# Side-chain substitutions in a minibinder against RecX

The target is the regulatory protein RecX from unclassified Candidatus Saccharibacteria.

Target sequence: MKISSIKQQVKRQDRYSIYVDEKYAFSLSESELLNLGLKIGQEFSKEELEELKQTAVLDKAYDRALNLIARRLRSEWEIREYLKRKDYTPALIDTIVNKLSIRGYVDDAKFAEAWVRNRRLLKPTARRRLVQELRAKRVPNEIIDQVLVADETDELQVLRVLVEKKKSRYPDKLKFMQYLARQGYNYDDIKAVLEELKNH

Starting binder sequence: MKEYLKKVLKENKEKAKKVTSIEDGLELLLRISKQMAYALDQMEEEAGKNKDKLKDIKKAQKKNSKAMKKVHLLRDKVREENQ

Co-folded model of the target and the binder:
């Protein structure tokens, strides 16, 4: 059996389709194609072809996971669920997640730290809301607690920023307080901050 | 947003002074790309239903994602060569 052609994919220009004896056999990422050193005319046994196909499955799953991560950081659970929806076996998923973890792409503590930091800075987000968001990403509670203990953000200052940003959109004080409570702030803090606003 | 950009630019400037290797430089580029992704996500949320702004933002997100993936792959190769 021999490689008859290697064709760059139209939609995924970083991937290549490998043809064996004029028939499609598997695809590889550019990185894995270079690592394996495959050439047109290269010959191999049926057993070697099956080994190449298994390598291609692993390569494709890894490439898919990397595409997901490249859009934003993900929790370990998000990556596992994505791969499960692609019908990869639990054993293959474990292999991919371990490889991603070794390379620093999967780390729930780093994910949670980045999430908290960016949510605090980009959108004034209450501590309680951050806990809800991280739990929705299935970050372990002990990691959530550790990240939030290390978080030096002044909760009242986050609330002050939000109040200043939103006050013109909520002329009714009661409705504004209800909105702020839904964002995760307690009523005592809400009352204190709103009293500060009255004093100018 | 302004405060976010001001803070991350200051931090990245300091980290750039400490770059001593190709791997360090690639790590900084990944950090910048991740910060861009978070900022673009916030801009998308703030754009609401504004079609023109959403079109531009989604185009930027796609370009940033492609660049970040290439930097990830290059960093992996550099790490493998250094082992």

All structures and outcomes here are computed rather than measured, with each effect judged by comparing predicted interfaces.

## Helix 1 and helix 3 contacts

The first mutant is Y4F. In helix 1 of the binder, Tyr4 rests against the target's Leu121 and Leu122 and hydrogen-bonds to its Asn118. Predicted binding after Y4F is about the same, so the starting sequence remains the working design.

Phe4 keeps both leucine contacts but has no hydroxyl for the hydrogen bond. Farther away, a hydrogen bond from binder His72 to target Tyr105 also disappears. The ring appears to be the useful part of residue 4.

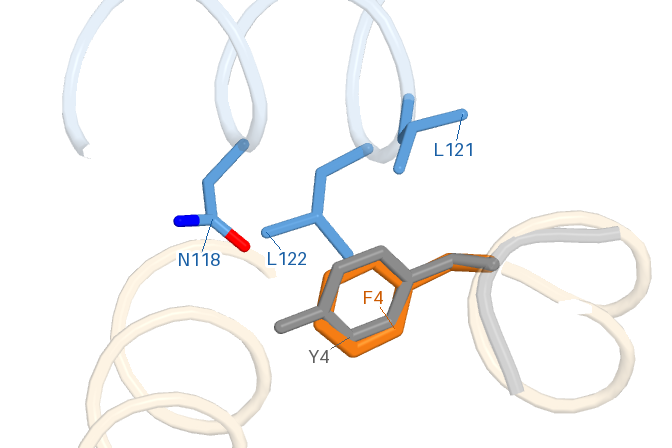
Y4F beside target Asn118, Leu121 and Leu122, with the old side chain in gray, the new one in orange and target residues in blue. Throughout, dashed lines are the polar contacts of just the one model drawn; the text counts only contacts that most of the models share.

S65A removes the hydroxyl from a helix 3 serine that touches the target's Arg71. Swap in S65A and the binder is expected to bind much like the working design, so serine stays.

Ala65 leans on target Ala70 instead, and binder His72 and Arg75 each lose a hydrogen bond to target Tyr105. Either small side chain seems acceptable at this position.

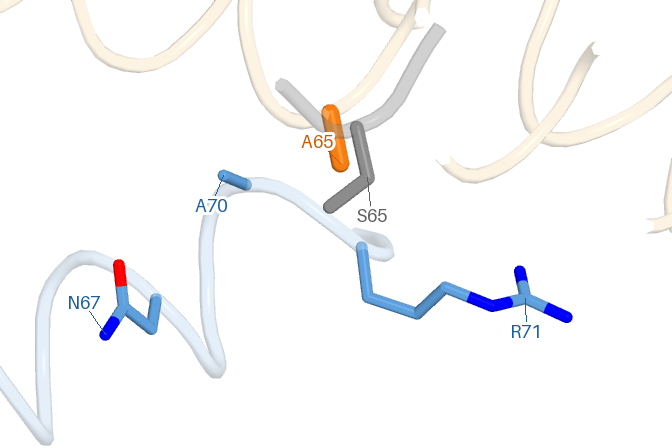
S65A with target Asn67, Ala70 and Arg71.

Near the end of helix 3, Glu80 forms a salt bridge with the target's Arg103, and E80D shortens it by one methylene group. Compared with the working design, E80D produces tighter predicted binding and is carried forward.

Asp80 makes the same salt bridge, while binder Lys69 slips off target Leu66, so the contacts do not explain the gain. One possibility is that the shorter acid gives up less freedom of movement when it pairs with the arginine.

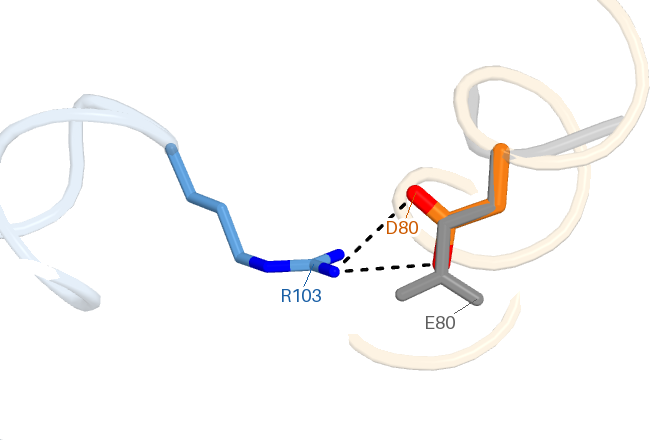
E80D with target Arg103.

K7E reverses a charge in helix 1. Lys7 lies against the target's Leu121 and, in the starting model, sits close to the positive charge of target Arg117. When binding is modelled for this mutant, the result is a gain, and K7E joins E80D in the working design.

Glu7 still touches Leu121 and forms no new salt bridge. The likely benefit is electrostatic: an acid suits the neighborhood of an arginine better than a lysine does, while its methylene groups can still cover the leucine.

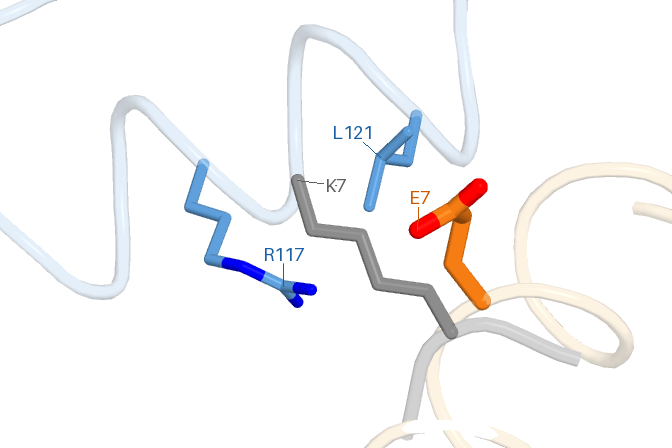
K7E with target Arg117 and Leu121.

## Around the target's Leu122 and Lys123

E45D shortens a helix 2 glutamate that forms salt bridges with the target's Arg119 and Lys123. Computed binding after E45D is weaker, and Glu45 is retained.

Asp45 finds no lasting partner. The neighboring binder residue Glu46 also loses its salt bridge to target Lys165, although binder Arg75 gains a hydrogen bond to the backbone of target Arg103. Aspartate probably cannot span the gap here, which shows how the exchange that helps at position 80 can hurt where reach matters.

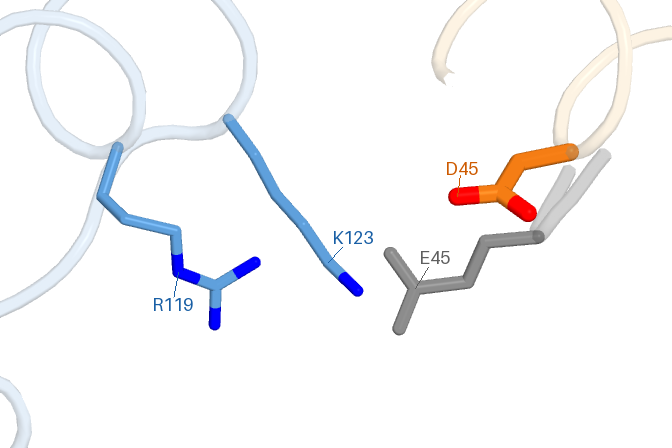
E45D with target Arg119 and Lys123.

Also in helix 2, Gln42 sits against the target's Leu122. Swap in Q42I and the design ends up a weaker binder in the prediction, so the substitution is dropped.

Ile42 touches the same leucine, leaving no clear cause in the contacts. Isoleucine branches close to the backbone and may fit less comfortably than flexible glutamine. A hydrophobic neighbor does not guarantee that a more hydrophobic side chain will help.

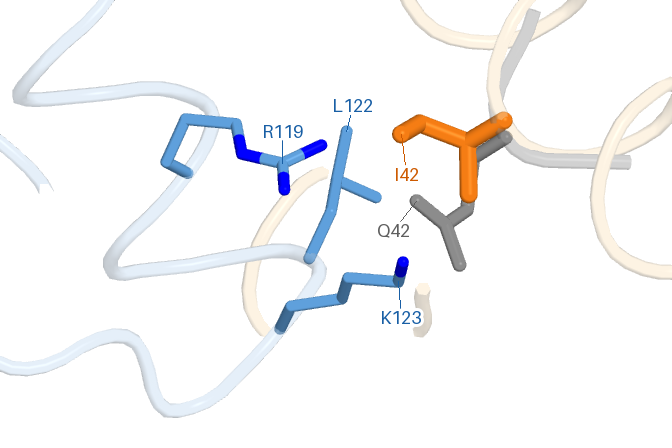
Q42I with target Arg119, Leu122 and Lys123.

Y4F now returns in the design carrying K7E+E80D, where Tyr4 contacts the target's Asn118, Leu121 and Leu122 without a hydrogen bond. Set against the working design, Y4F produces roughly equivalent modelled binding and is not adopted.

Phe4 preserves all of these contacts, again suggesting that the hydroxyl contributes little.

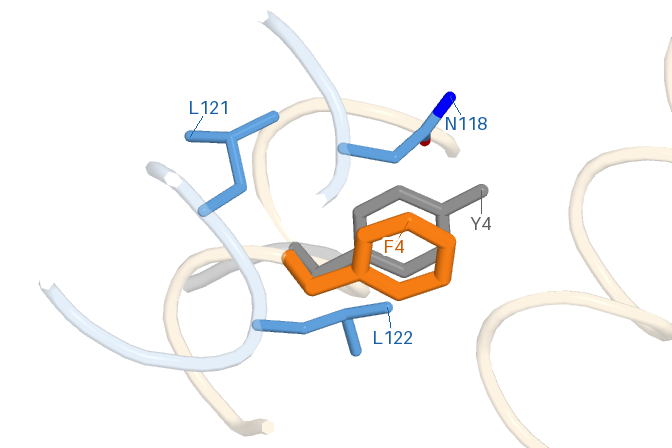
Y4F in the K7E+E80D background, with target Asn118, Leu121 and Leu122.

Y4I replaces the same ring, lying on target Asn118, Leu121 and Leu122, with a branched aliphatic side chain. The binding prediction for this mutant shows a large loss relative to the working design, which keeps Tyr4.

The binder can no longer be placed reliably on the target, so there are no new contacts to read. Because phenylalanine is tolerated, the site seems to need the breadth and reach of an aromatic ring, beyond hydrophobicity alone.

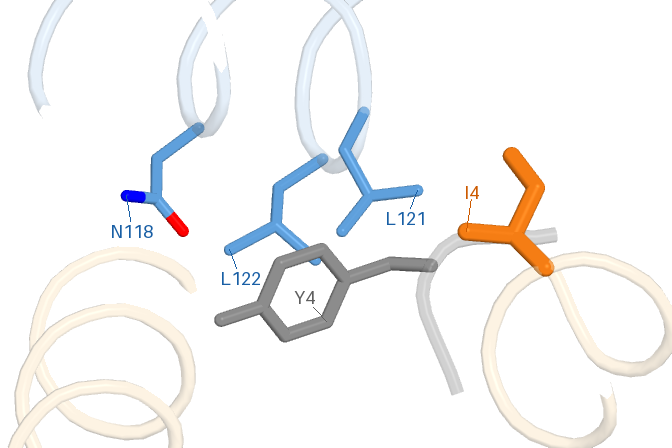
Y4I with target Asn118, Leu121 and Leu122.

## Beside the target's Arg71 and Arg117

S65V enlarges a helix 3 serine that now only grazes the target's Asn67, Ala70 and Arg71. Binding after S65V is predicted to be weaker, and the working design is unchanged.

Val65 presses on Ala70 and Arg71, while the salt bridge from binder Glu46 to target Lys165 is lost. Since alanine is tolerated, valine may be too bulky for so close an approach, or its branching may suit the helix poorly.

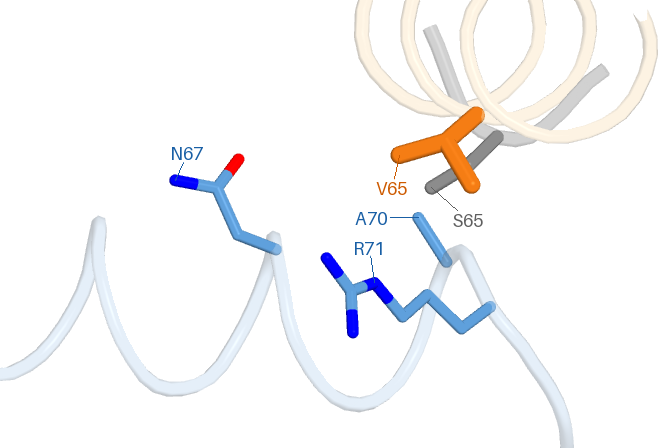
S65V with target Asn67, Ala70 and Arg71.

One helical turn earlier, binder Gln61 lies against the target's Arg71. Swap in Q61E and the mutant is expected to be a far weaker binder, so Gln61 stays.

The model gives no dependable arrangement of the complex, and the cause remains unclear. An acid beside an arginine looks attractive, but a charge that is partly buried without good pairing geometry may cost more in lost hydration than it returns.

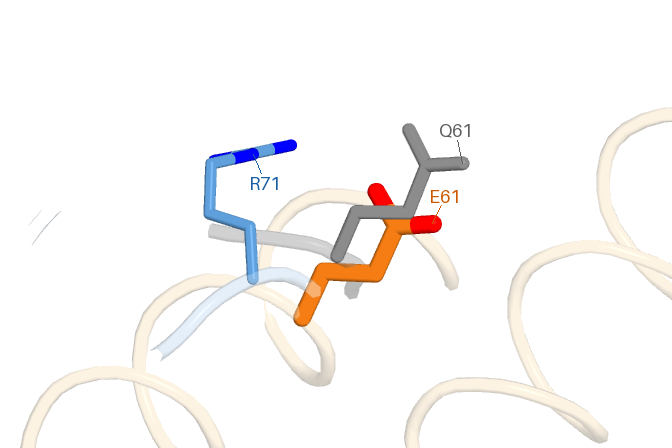
Q61E with target Arg71.

Back in helix 1, E11K reverses the charge of Glu11, the salt-bridge partner of the target's Arg117. Compared with the working design, E11K produces looser computed binding and is set aside.

Lys11 makes no persistent contact with the target. Elsewhere, binder Glu46 loses target Lys165, and binder Arg75 gains a hydrogen bond to the backbone of target Arg103. Repulsion from Arg117 is a plausible cause, consistent with the benefit of replacing the lysine at binder position 7.

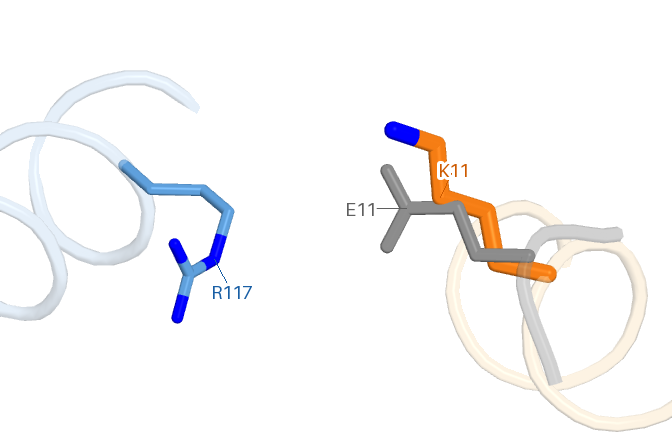
E11K with target Arg117.

## Helix 3 against the target's Leu66, Arg103 and Tyr105

D76V replaces a binder aspartate that nestles against the target's Arg103 and Tyr105, forming a salt bridge with the first and a hydrogen bond with the second. Modelling this mutant's binding gives a large loss relative to the working design, so Asp76 is kept.

No trustworthy bound structure emerges. Valine is similar in size but can make neither polar interaction, which suggests that the carboxylate anchors this part of the helix.

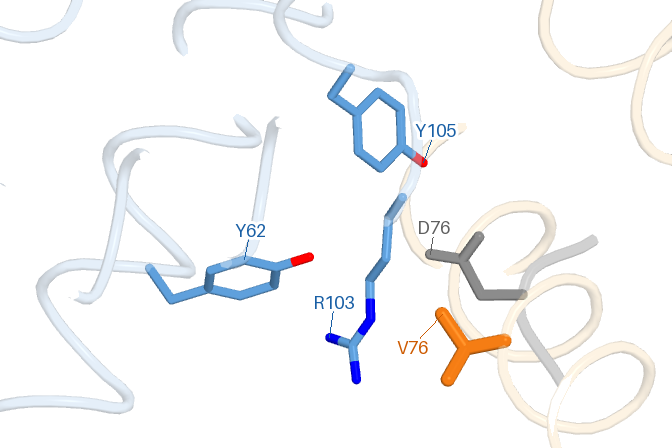
D76V with target Tyr62, Arg103 and Tyr105.

D80E restores the original glutamate where binder Asp80 pairs with the target's Arg103. Predicted binding after D80E is weaker, and aspartate remains in place.

Glu80 still makes the salt bridge, though binder Glu46 loses its link to target Lys165. The local contacts again offer no explanation, but the preference for the shorter acid now holds both with and without K7E.

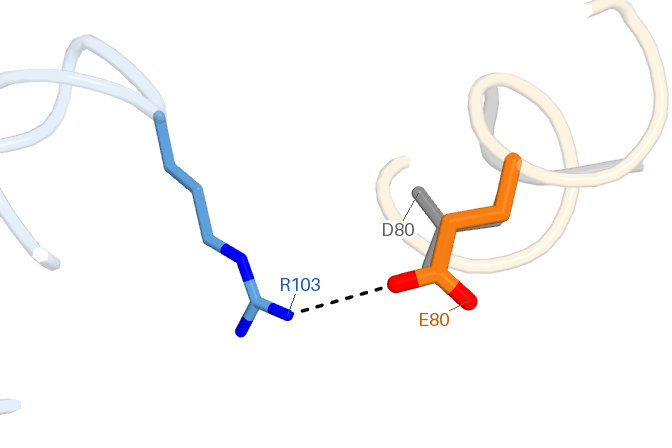
D80E with target Arg103.

L73S puts a small polar residue in place of binder Leu73, which rests on the target's Leu66. With L73S swapped in, the design ends up a much weaker binder by computation, and the leucine is retained.

The binder's position on the target becomes uncertain. Serine probably removes useful hydrophobic bulk, and it may also destabilize helix 3, since it favors helices less than leucine does.

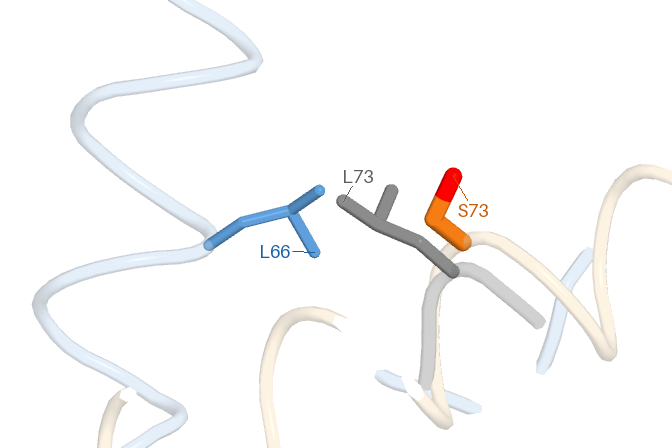
L73S with target Leu66.

Next door, binder His72 touches the target's Tyr105 and shares a backbone hydrogen bond with it. H72Y, compared with the working design, produces far tighter predicted binding. The working design becomes K7E+H72Y+E80D.

Tyr72 no longer makes that hydrogen bond, but it stays against Tyr105 and also reaches target Leu66, Ile69 and Ala70. Nearby, binder Asp76 gains a hydrogen bond to target Tyr62, binder Arg79 settles against target Arg103, and binder Leu73 leaves Leu66. The larger ring probably fills a hydrophobic patch that histidine only partly covers.

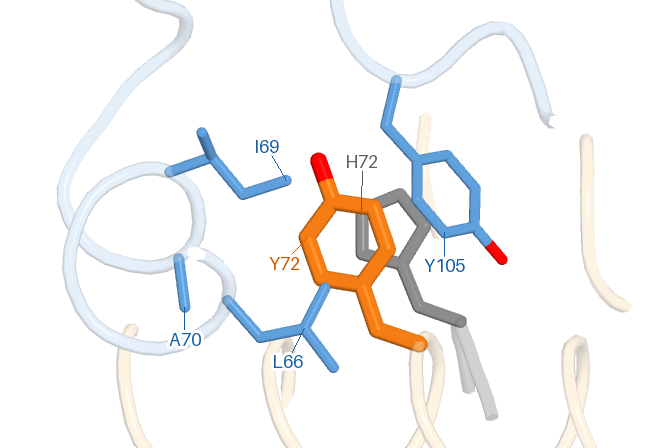
H72Y with target Leu66, Ile69, Ala70 and Tyr105.

Y72E exchanges this tyrosine, spread across target Leu66, Ile69, Ala70 and Tyr105, for an acid. When the mutant's binding is computed, the result is a large loss relative to the working design, so Tyr72 stays.

Glu72 keeps only Tyr105 as a partner, touching it and forming a backbone hydrogen bond much as histidine does. The binder's Glu7, Lys69 and Arg75 also lose their packing against target Leu121, Leu66 and Tyr105, respectively. Taken together, the residues tried at position 72 suggest that covering the nonpolar patch matters more than the backbone hydrogen bond.

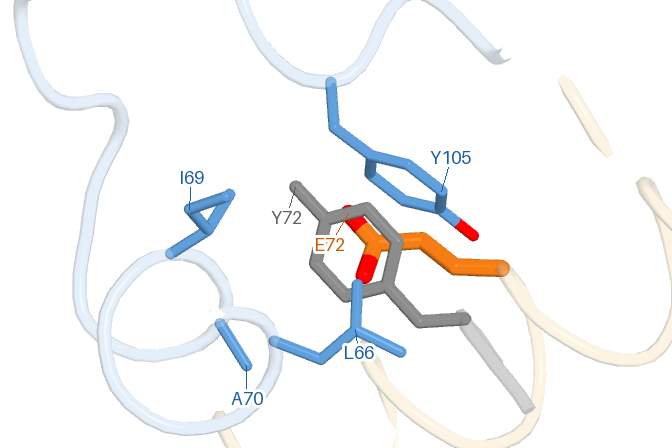
Y72E with target Leu66, Ile69, Ala70 and Tyr105.

## Partners of the target's Arg117 and Ala70

E11N places a neutral amide where binder Glu11 forms its salt bridge with the target's Arg117. Modelled binding after E11N is about the same, and the working design keeps glutamate.

Asn11 has no stable target contact, while binder Tyr4 gains a hydrogen bond to target Asn118. The salt bridge seems dispensable, so the loss with E11K may stem mainly from the added positive charge. That comparison is imperfect, because Tyr72 is now present and could mask a cost.

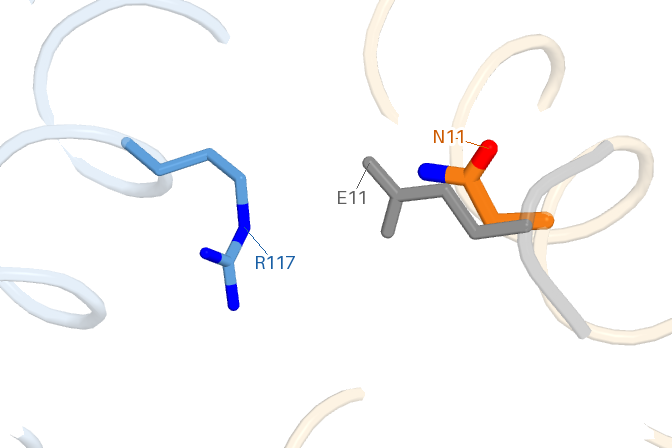
E11N with target Arg117.

In helix 3, Met68 lies against the target's Ala70. Swap in M68L and the binder is predicted to bind about as well as the working design, so methionine stays.

Leu68 keeps the Ala70 contact, and binder Tyr38 picks up one with target Leu122. Either nonpolar side chain appears able to cover this spot.

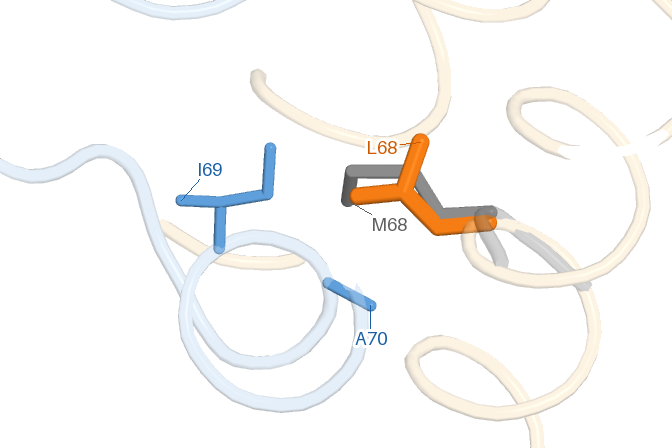
M68L with target Ile69 and Ala70.

## The whole interface

The best design carries K7E+H72Y+E80D. It is predicted to bind far better than the starting design, and its interface is modelled with confidence.

Final binder sequence: MKEYLKEVLKENKEKAKKVTSIEDGLELLLRISKQMAYALDQMEEEAGKNKDKLKDIKKAQKKNSKAMKKVYLLRDKVRDENQ

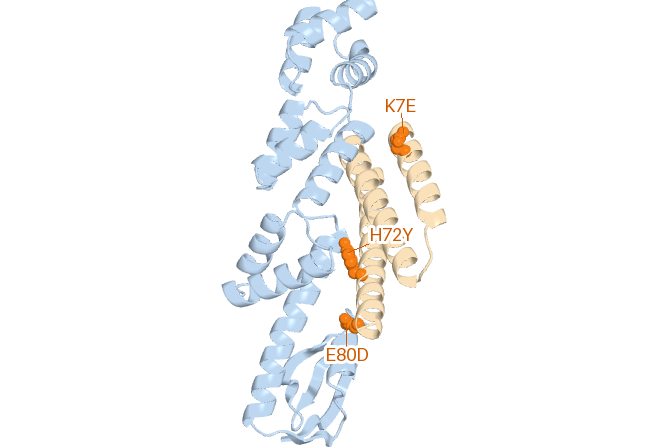
The final complex, with the target in pale blue, the binder in pale orange and the side chains from K7E+H72Y+E80D as orange spheres.

The predictions favor a binder anchored through helix 3, with tyrosine at position 72 covering the target's Leu66, Ile69, Ala70 and Tyr105. Beside it, they favor aspartate at 76, paired with target Arg103 and hydrogen-bonded to target Tyr62 and Tyr105, and aspartate over glutamate at 80. Binder Leu73, which ends up against target Asp14, is worth keeping, as is binder Gln61, although it is not among the final contacts. Position 65 does best with a small residue, and 68 accepts methionine or leucine.

Along the target stretch from Arg117 to Lys123, the predictions favor an aromatic ring at binder position 4, glutamate over lysine at 7, glutamine over isoleucine at 42, and the full reach of glutamate at 45. Position 11 accepts glutamate or asparagine.

They disfavor lysines near the target's Arg117, acids at binder positions 61 and 72, and serine at 73. They also disfavor the β-branched residues tried at 4, 42, 65 and 76, where shape and polar pairing appear to matter more than added hydrophobicity.